Client: The target is a response regulator from Phenylobacterium, possibly just one domain of it.

Target sequence: MLTTRLADKARPSPDTPAGAGPPTRPAEADDPHAGLEELKVMIVDDEFLAAWHLQALLEDMGVVHSELAHDGPSALATARRFQPDLVLMDMNLGAASFDGAETARRLLAERPLRLIFITAYGDPGTLDLIHTAAPDADVLIKPANPARLRDLVVGGRRH

Starting binder: SSEAALRAYYRVLQRIGRRERIREFLSARTPEERRAYFERLGAEVGRSDDAELRADFEEFRRAAEREGLDVALEEMADAVRRYFPGV

Consultant: All structures here, and all verdicts on whether binding rises, falls or holds, are computed rather than measured.

Client: The first round makes L13F and R19Y in the starting binder, our template. True or false: predicted binding changes very little.

Consultant: False; it deteriorates. In the template, L13 packs against target W52 and R19 forms a salt bridge with target D60. Tyrosine cannot supply that charge, but the variant has no reliable pose, so neither mutation can be singled out.

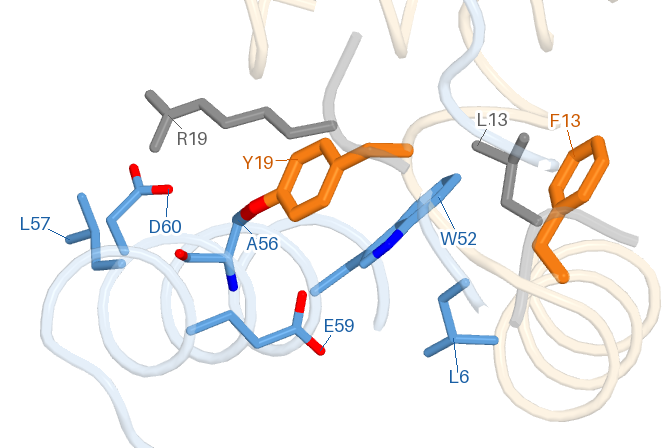
R19Y and L13F near target W52, A56, E59 and D60, with old side chains gray, new ones orange and target residues blue. The close-ups each come from a single predicted structure, whose polar contacts are dashed; a bond that most other predictions lack is treated as absent in the text.

Client: Are L6K and F84M likely to strengthen binding?

Consultant: No, they are predicted to weaken it. Binder L6 rests on target L49, and F84 on target W52, H53 and A56. Adding a charge and removing a ring may both disturb hydrophobic packing, though no dependable pose emerges to show it.

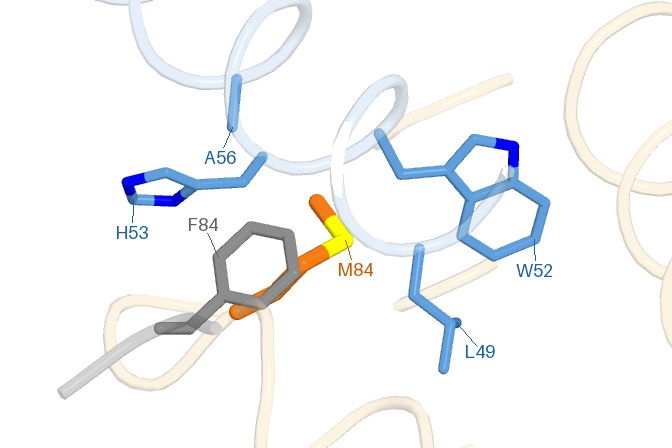
F84M beside target L49, W52, H53 and A56.

Client: Rank R18H with F84L against the template: which binds more strongly?

Consultant: The template, by prediction. Binder loop residue R18 only brushes target L6, A7 and D8, so losing the well-packed F84 ring seems the likelier cause. The variant's placement is too uncertain to tell.

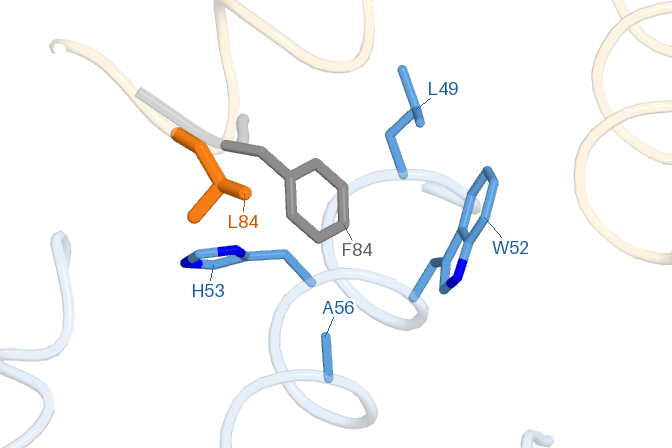
F84L, laid onto the template's pose, near target L49, W52, H53 and A56.

Client: True or false: Y10H with R18M changes binding very little.

Consultant: False; predicted binding improves greatly, and this becomes the template. The pose shifts. In helix 1, the smaller H10 keeps tyrosine's packing on target F48, W52 and L68 and its hydrogen bond to Q55, though it stops packing on Q55. M18 now lies against target W52, Q55 and E59. Either mutation, or both, could be responsible.

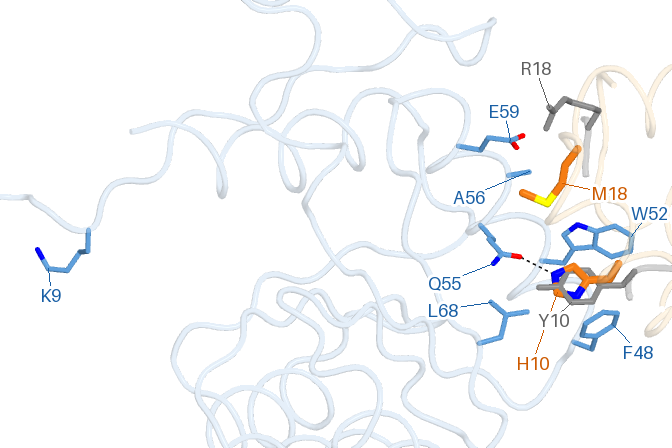
Y10H and R18M among target F48, W52, Q55, E59 and L68.

Client: Is L13M likely to strengthen binding?

Consultant: No, it is predicted to weaken it. Binder L13 now only grazes target W52, and methionine makes no lasting contact. So small a loss hardly explains the result; perhaps branched leucine supports helix 1 better.

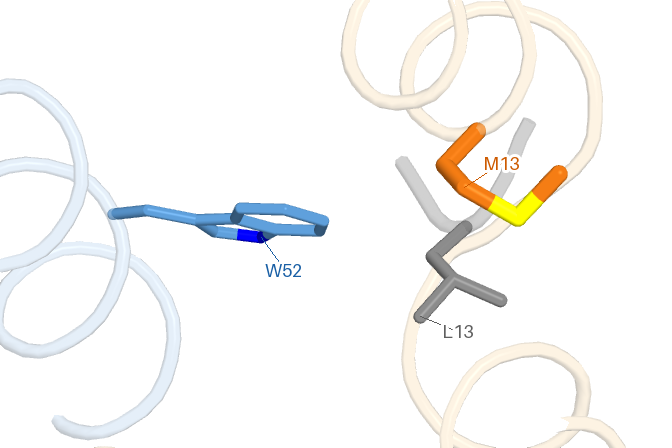
L13M beside target W52.

Client: Which binds more strongly, R19H or the template?

Consultant: Neither; their predicted binding looks equivalent, and the template stays. In helix 2, H19 trades arginine's salt bridge with target D60 for packing on D60 and a backbone hydrogen bond with target E59, which may compensate.

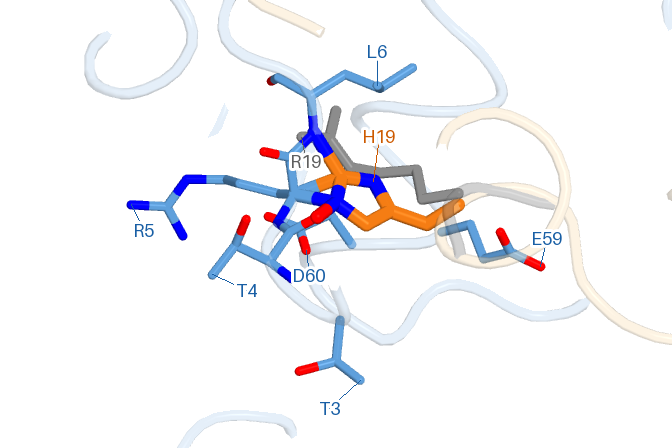
R19H near target E59 and D60, with the old binder laid onto the new pose.

Client: True or false: Q14P with F84G changes binding very little.

Consultant: False; predicted binding deteriorates sharply, with no trustworthy pose. The pair removes Q14's hydrogen bond to target Q55 and the ring covering target W52, H53 and A56. Proline may also distort helix 1.

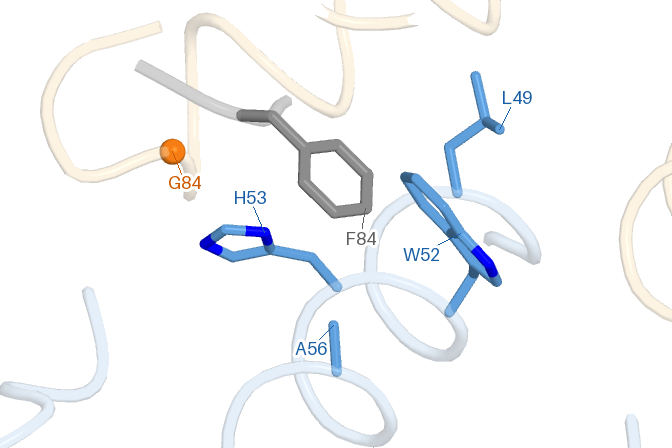
F84G beside target L49, W52, H53 and A56.

Client: Is A79M likely to strengthen binding?

Consultant: Yes, it is predicted to, and it joins the template. The contacts don't explain why: both alanine and methionine at this helix 5 position only skim target L49, and binder M18 loses its packing on target W52.

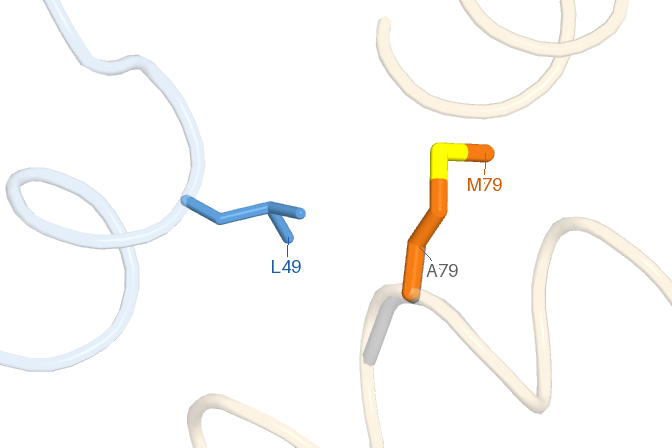
A79M near target L49, with the old binder laid onto the new pose.

Client: How does V80L rank against the template?

Consultant: The variant is predicted to bind more strongly, so it is carried forward. Valine in helix 5 scarcely reaches target L49 and W52, whereas leucine packs on W52. Its extra carbon plausibly closes a gap beside the indole ring.

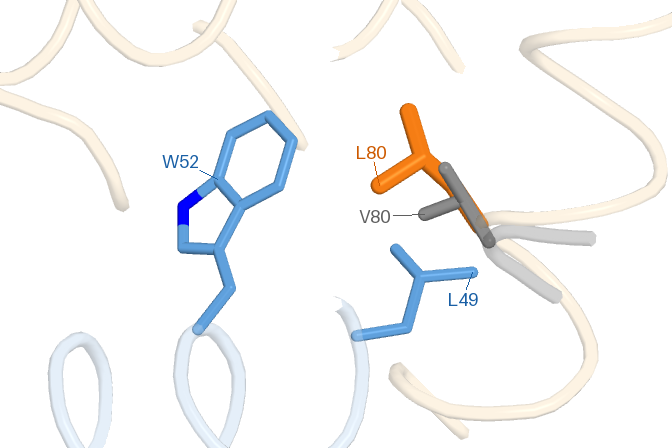
V80L beside target L49 and W52.

Client: True or false: R7F with Q14D changes binding very little.

Consultant: False; predicted binding falls steeply. Binder R7 packs on target F48, while Q14 touches and hydrogen-bonds to target Q55. Aspartate is shorter and brings negative charge toward an acidic surface, but without a credible pose, the blame cannot be divided.

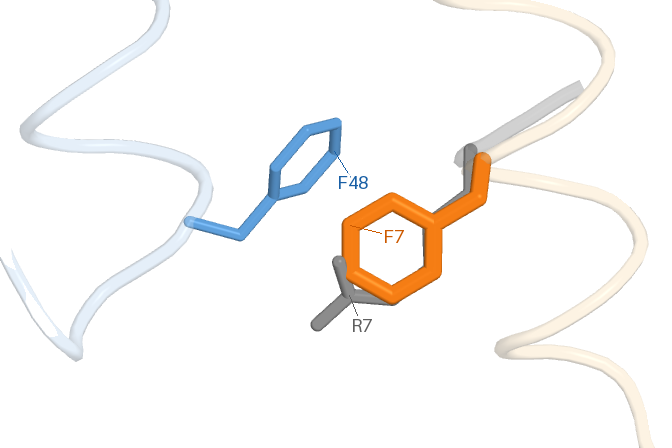
R7F, laid onto the template's pose, beside target F48.

Client: Are M18R and R19H likely to strengthen binding?

Consultant: Yes, predicted binding improves, and both enter the template. The restored R18 gives up methionine's contacts with target Q55 and E59, apart from a light touch on E59. H19 leaves target D60, packs on W52, Q55 and A56, hydrogen-bonds to W52 and Q55, and keeps the backbone bond with E59.

Binder R23 takes over the salt bridge to target D60, E20 gains a backbone bond with target E59, and Q14 bonds to the backbone of target S66. Binder L6 loses target F48, and F84 loses target W52. R19H alone looked neutral earlier, so the gain may depend on the pairing or the intervening mutations.

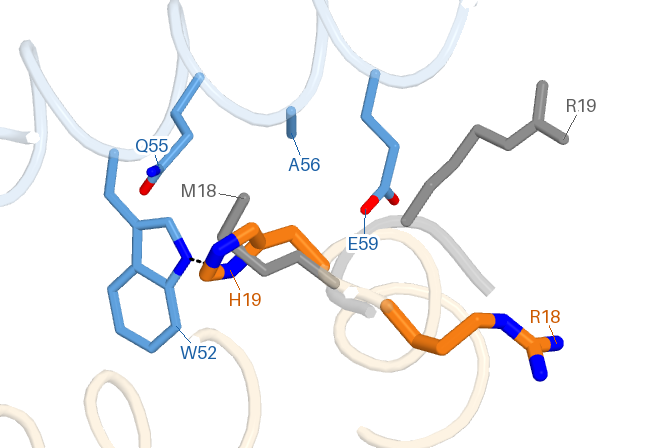
R19H and M18R near target W52, Q55, A56 and E59, with the old binder laid onto the new pose.

Client: Which binds more strongly, Y9W with L80G or the template?

Consultant: The template, by a wide predicted margin. Binder Y9 and L80 both pack on target W52. Tryptophan could crowd it, while glycine could leave a hole and loosen helix 5. The variant finds no convincing pose.

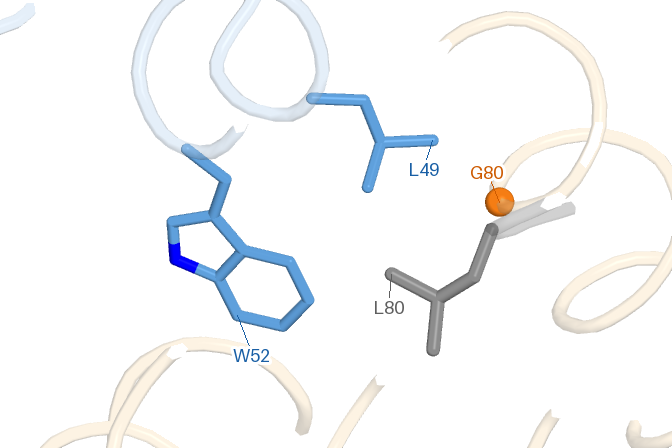
L80G beside target L49 and W52.

Client: True or false: R23E with F84L changes binding very little.

Consultant: False; predicted binding is far weaker. E23 loses the salt bridge to target D60, which probably repels it. The pose moves, and L84 packs on target W52 and H53 instead of H53 and A56. Binder H19 gains packing on target E59, but loses its hold on W52 and its hydrogen bond to Q55.

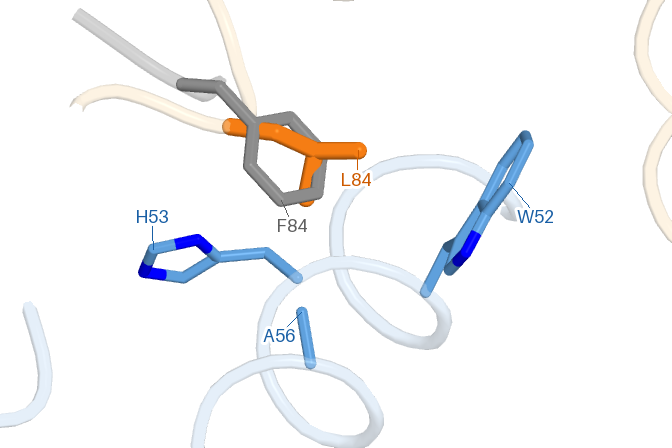
F84L beside target W52, H53 and A56.

Client: Are Q14T and F84W likely to strengthen binding?

Consultant: No, they are predicted to weaken it greatly. The binder shifts, and neither new residue holds a steady contact. Threonine may be too short for Q14's bonds to target Q55 and S66, and tryptophan too bulky for the spot on target H53 and A56. Binder H19 also loses target Q55 and its backbone bond with E59.

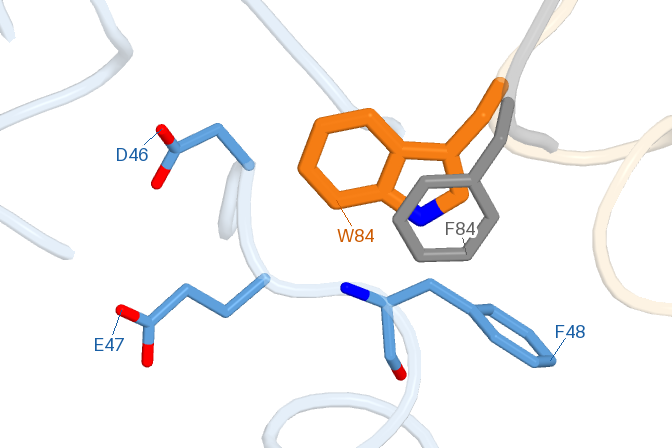
F84W near target D46, E47 and F48, with the old binder laid onto the new pose.

Client: How does L80Y rank against the template?

Consultant: The template is predicted to bind far more strongly. Leucine's packing on target W52 disappears, and tyrosine finds no stable replacement. As the pose changes, binder Y83 loses its backbone hydrogen bond with target H53, and F84 leaves target A56. The larger, more polar ring probably doesn't fit.

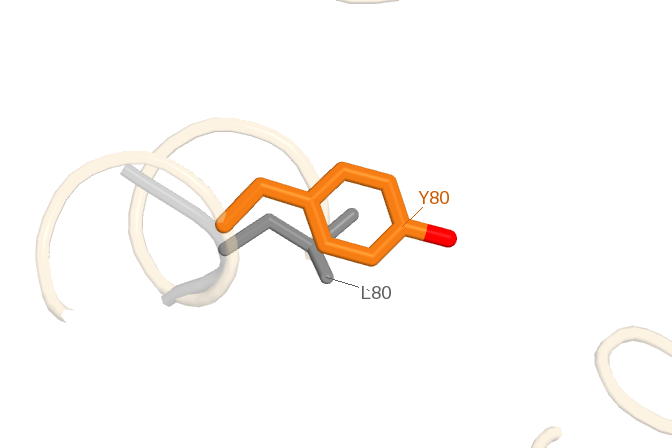
L80Y, with the old binder laid onto the new pose and no target residue close enough to draw.

Client: True or false: F84S changes binding very little.

Consultant: False; predicted binding drops heavily. Small, polar serine keeps none of the packing on target H53 and A56. The pose shifts, binder P85 meets H53 instead, and H19 loses target W52. This lone mutation suggests that F84 helps seat the wider interface.

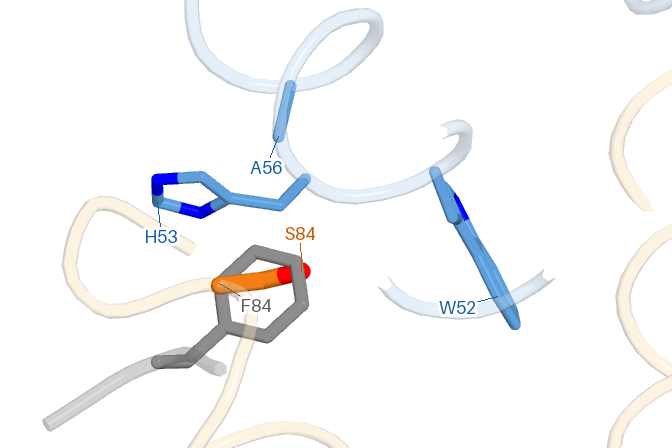
F84S beside target W52, H53 and A56.

Client: Which design comes out best?

Consultant: The one carrying Y10H, R19H, A79M and V80L, with position 18 back to arginine. Its interface is confidently modelled, and its predicted binding is far better than at the start.

Final binder: SSEAALRAYHRVLQRIGRHERIREFLSARTPEERRAYFERLGAEVGRSDDAELRADFEEFRRAAEREGLDVALEEMADMLRRYFPGV

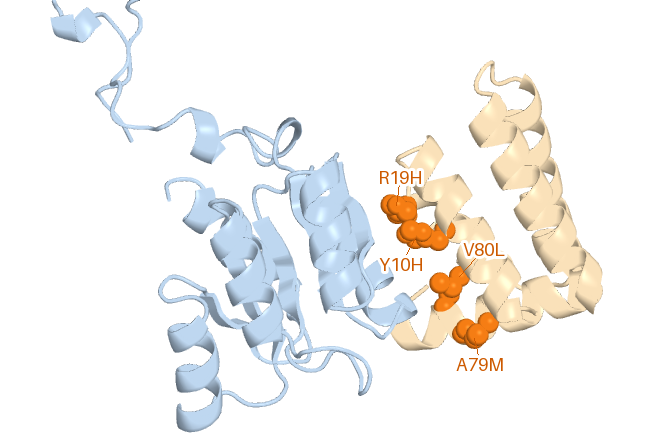
The final complex, with the target pale blue, the binder pale orange and side chains that differ from the start as orange spheres.

Client: What does this target want from a binder?

Consultant: The predictions favor snug packing around target W52, supplied by binder Y9, H10, H19, I22 and L80. At 80, leucine does better than smaller valine or larger tyrosine. Beside that core, binder L6, R7 and Y83 cover target F48, L49, A50 and H53, and F84 rests on H53 and A56. Leucine at 13 and methionine at 79 are also favored, for less evident reasons.

Around the edge, they favor hydrogen bonds to target Q55 from binder H10, Q14 and H19, and a positive charge, here R23, facing target D60. They argue against serine at 84 and tyrosine at 80. Other replacements for F84, replacements for Q14, and an acid at 23 also look unfavorable, though those appear only in paired mutations.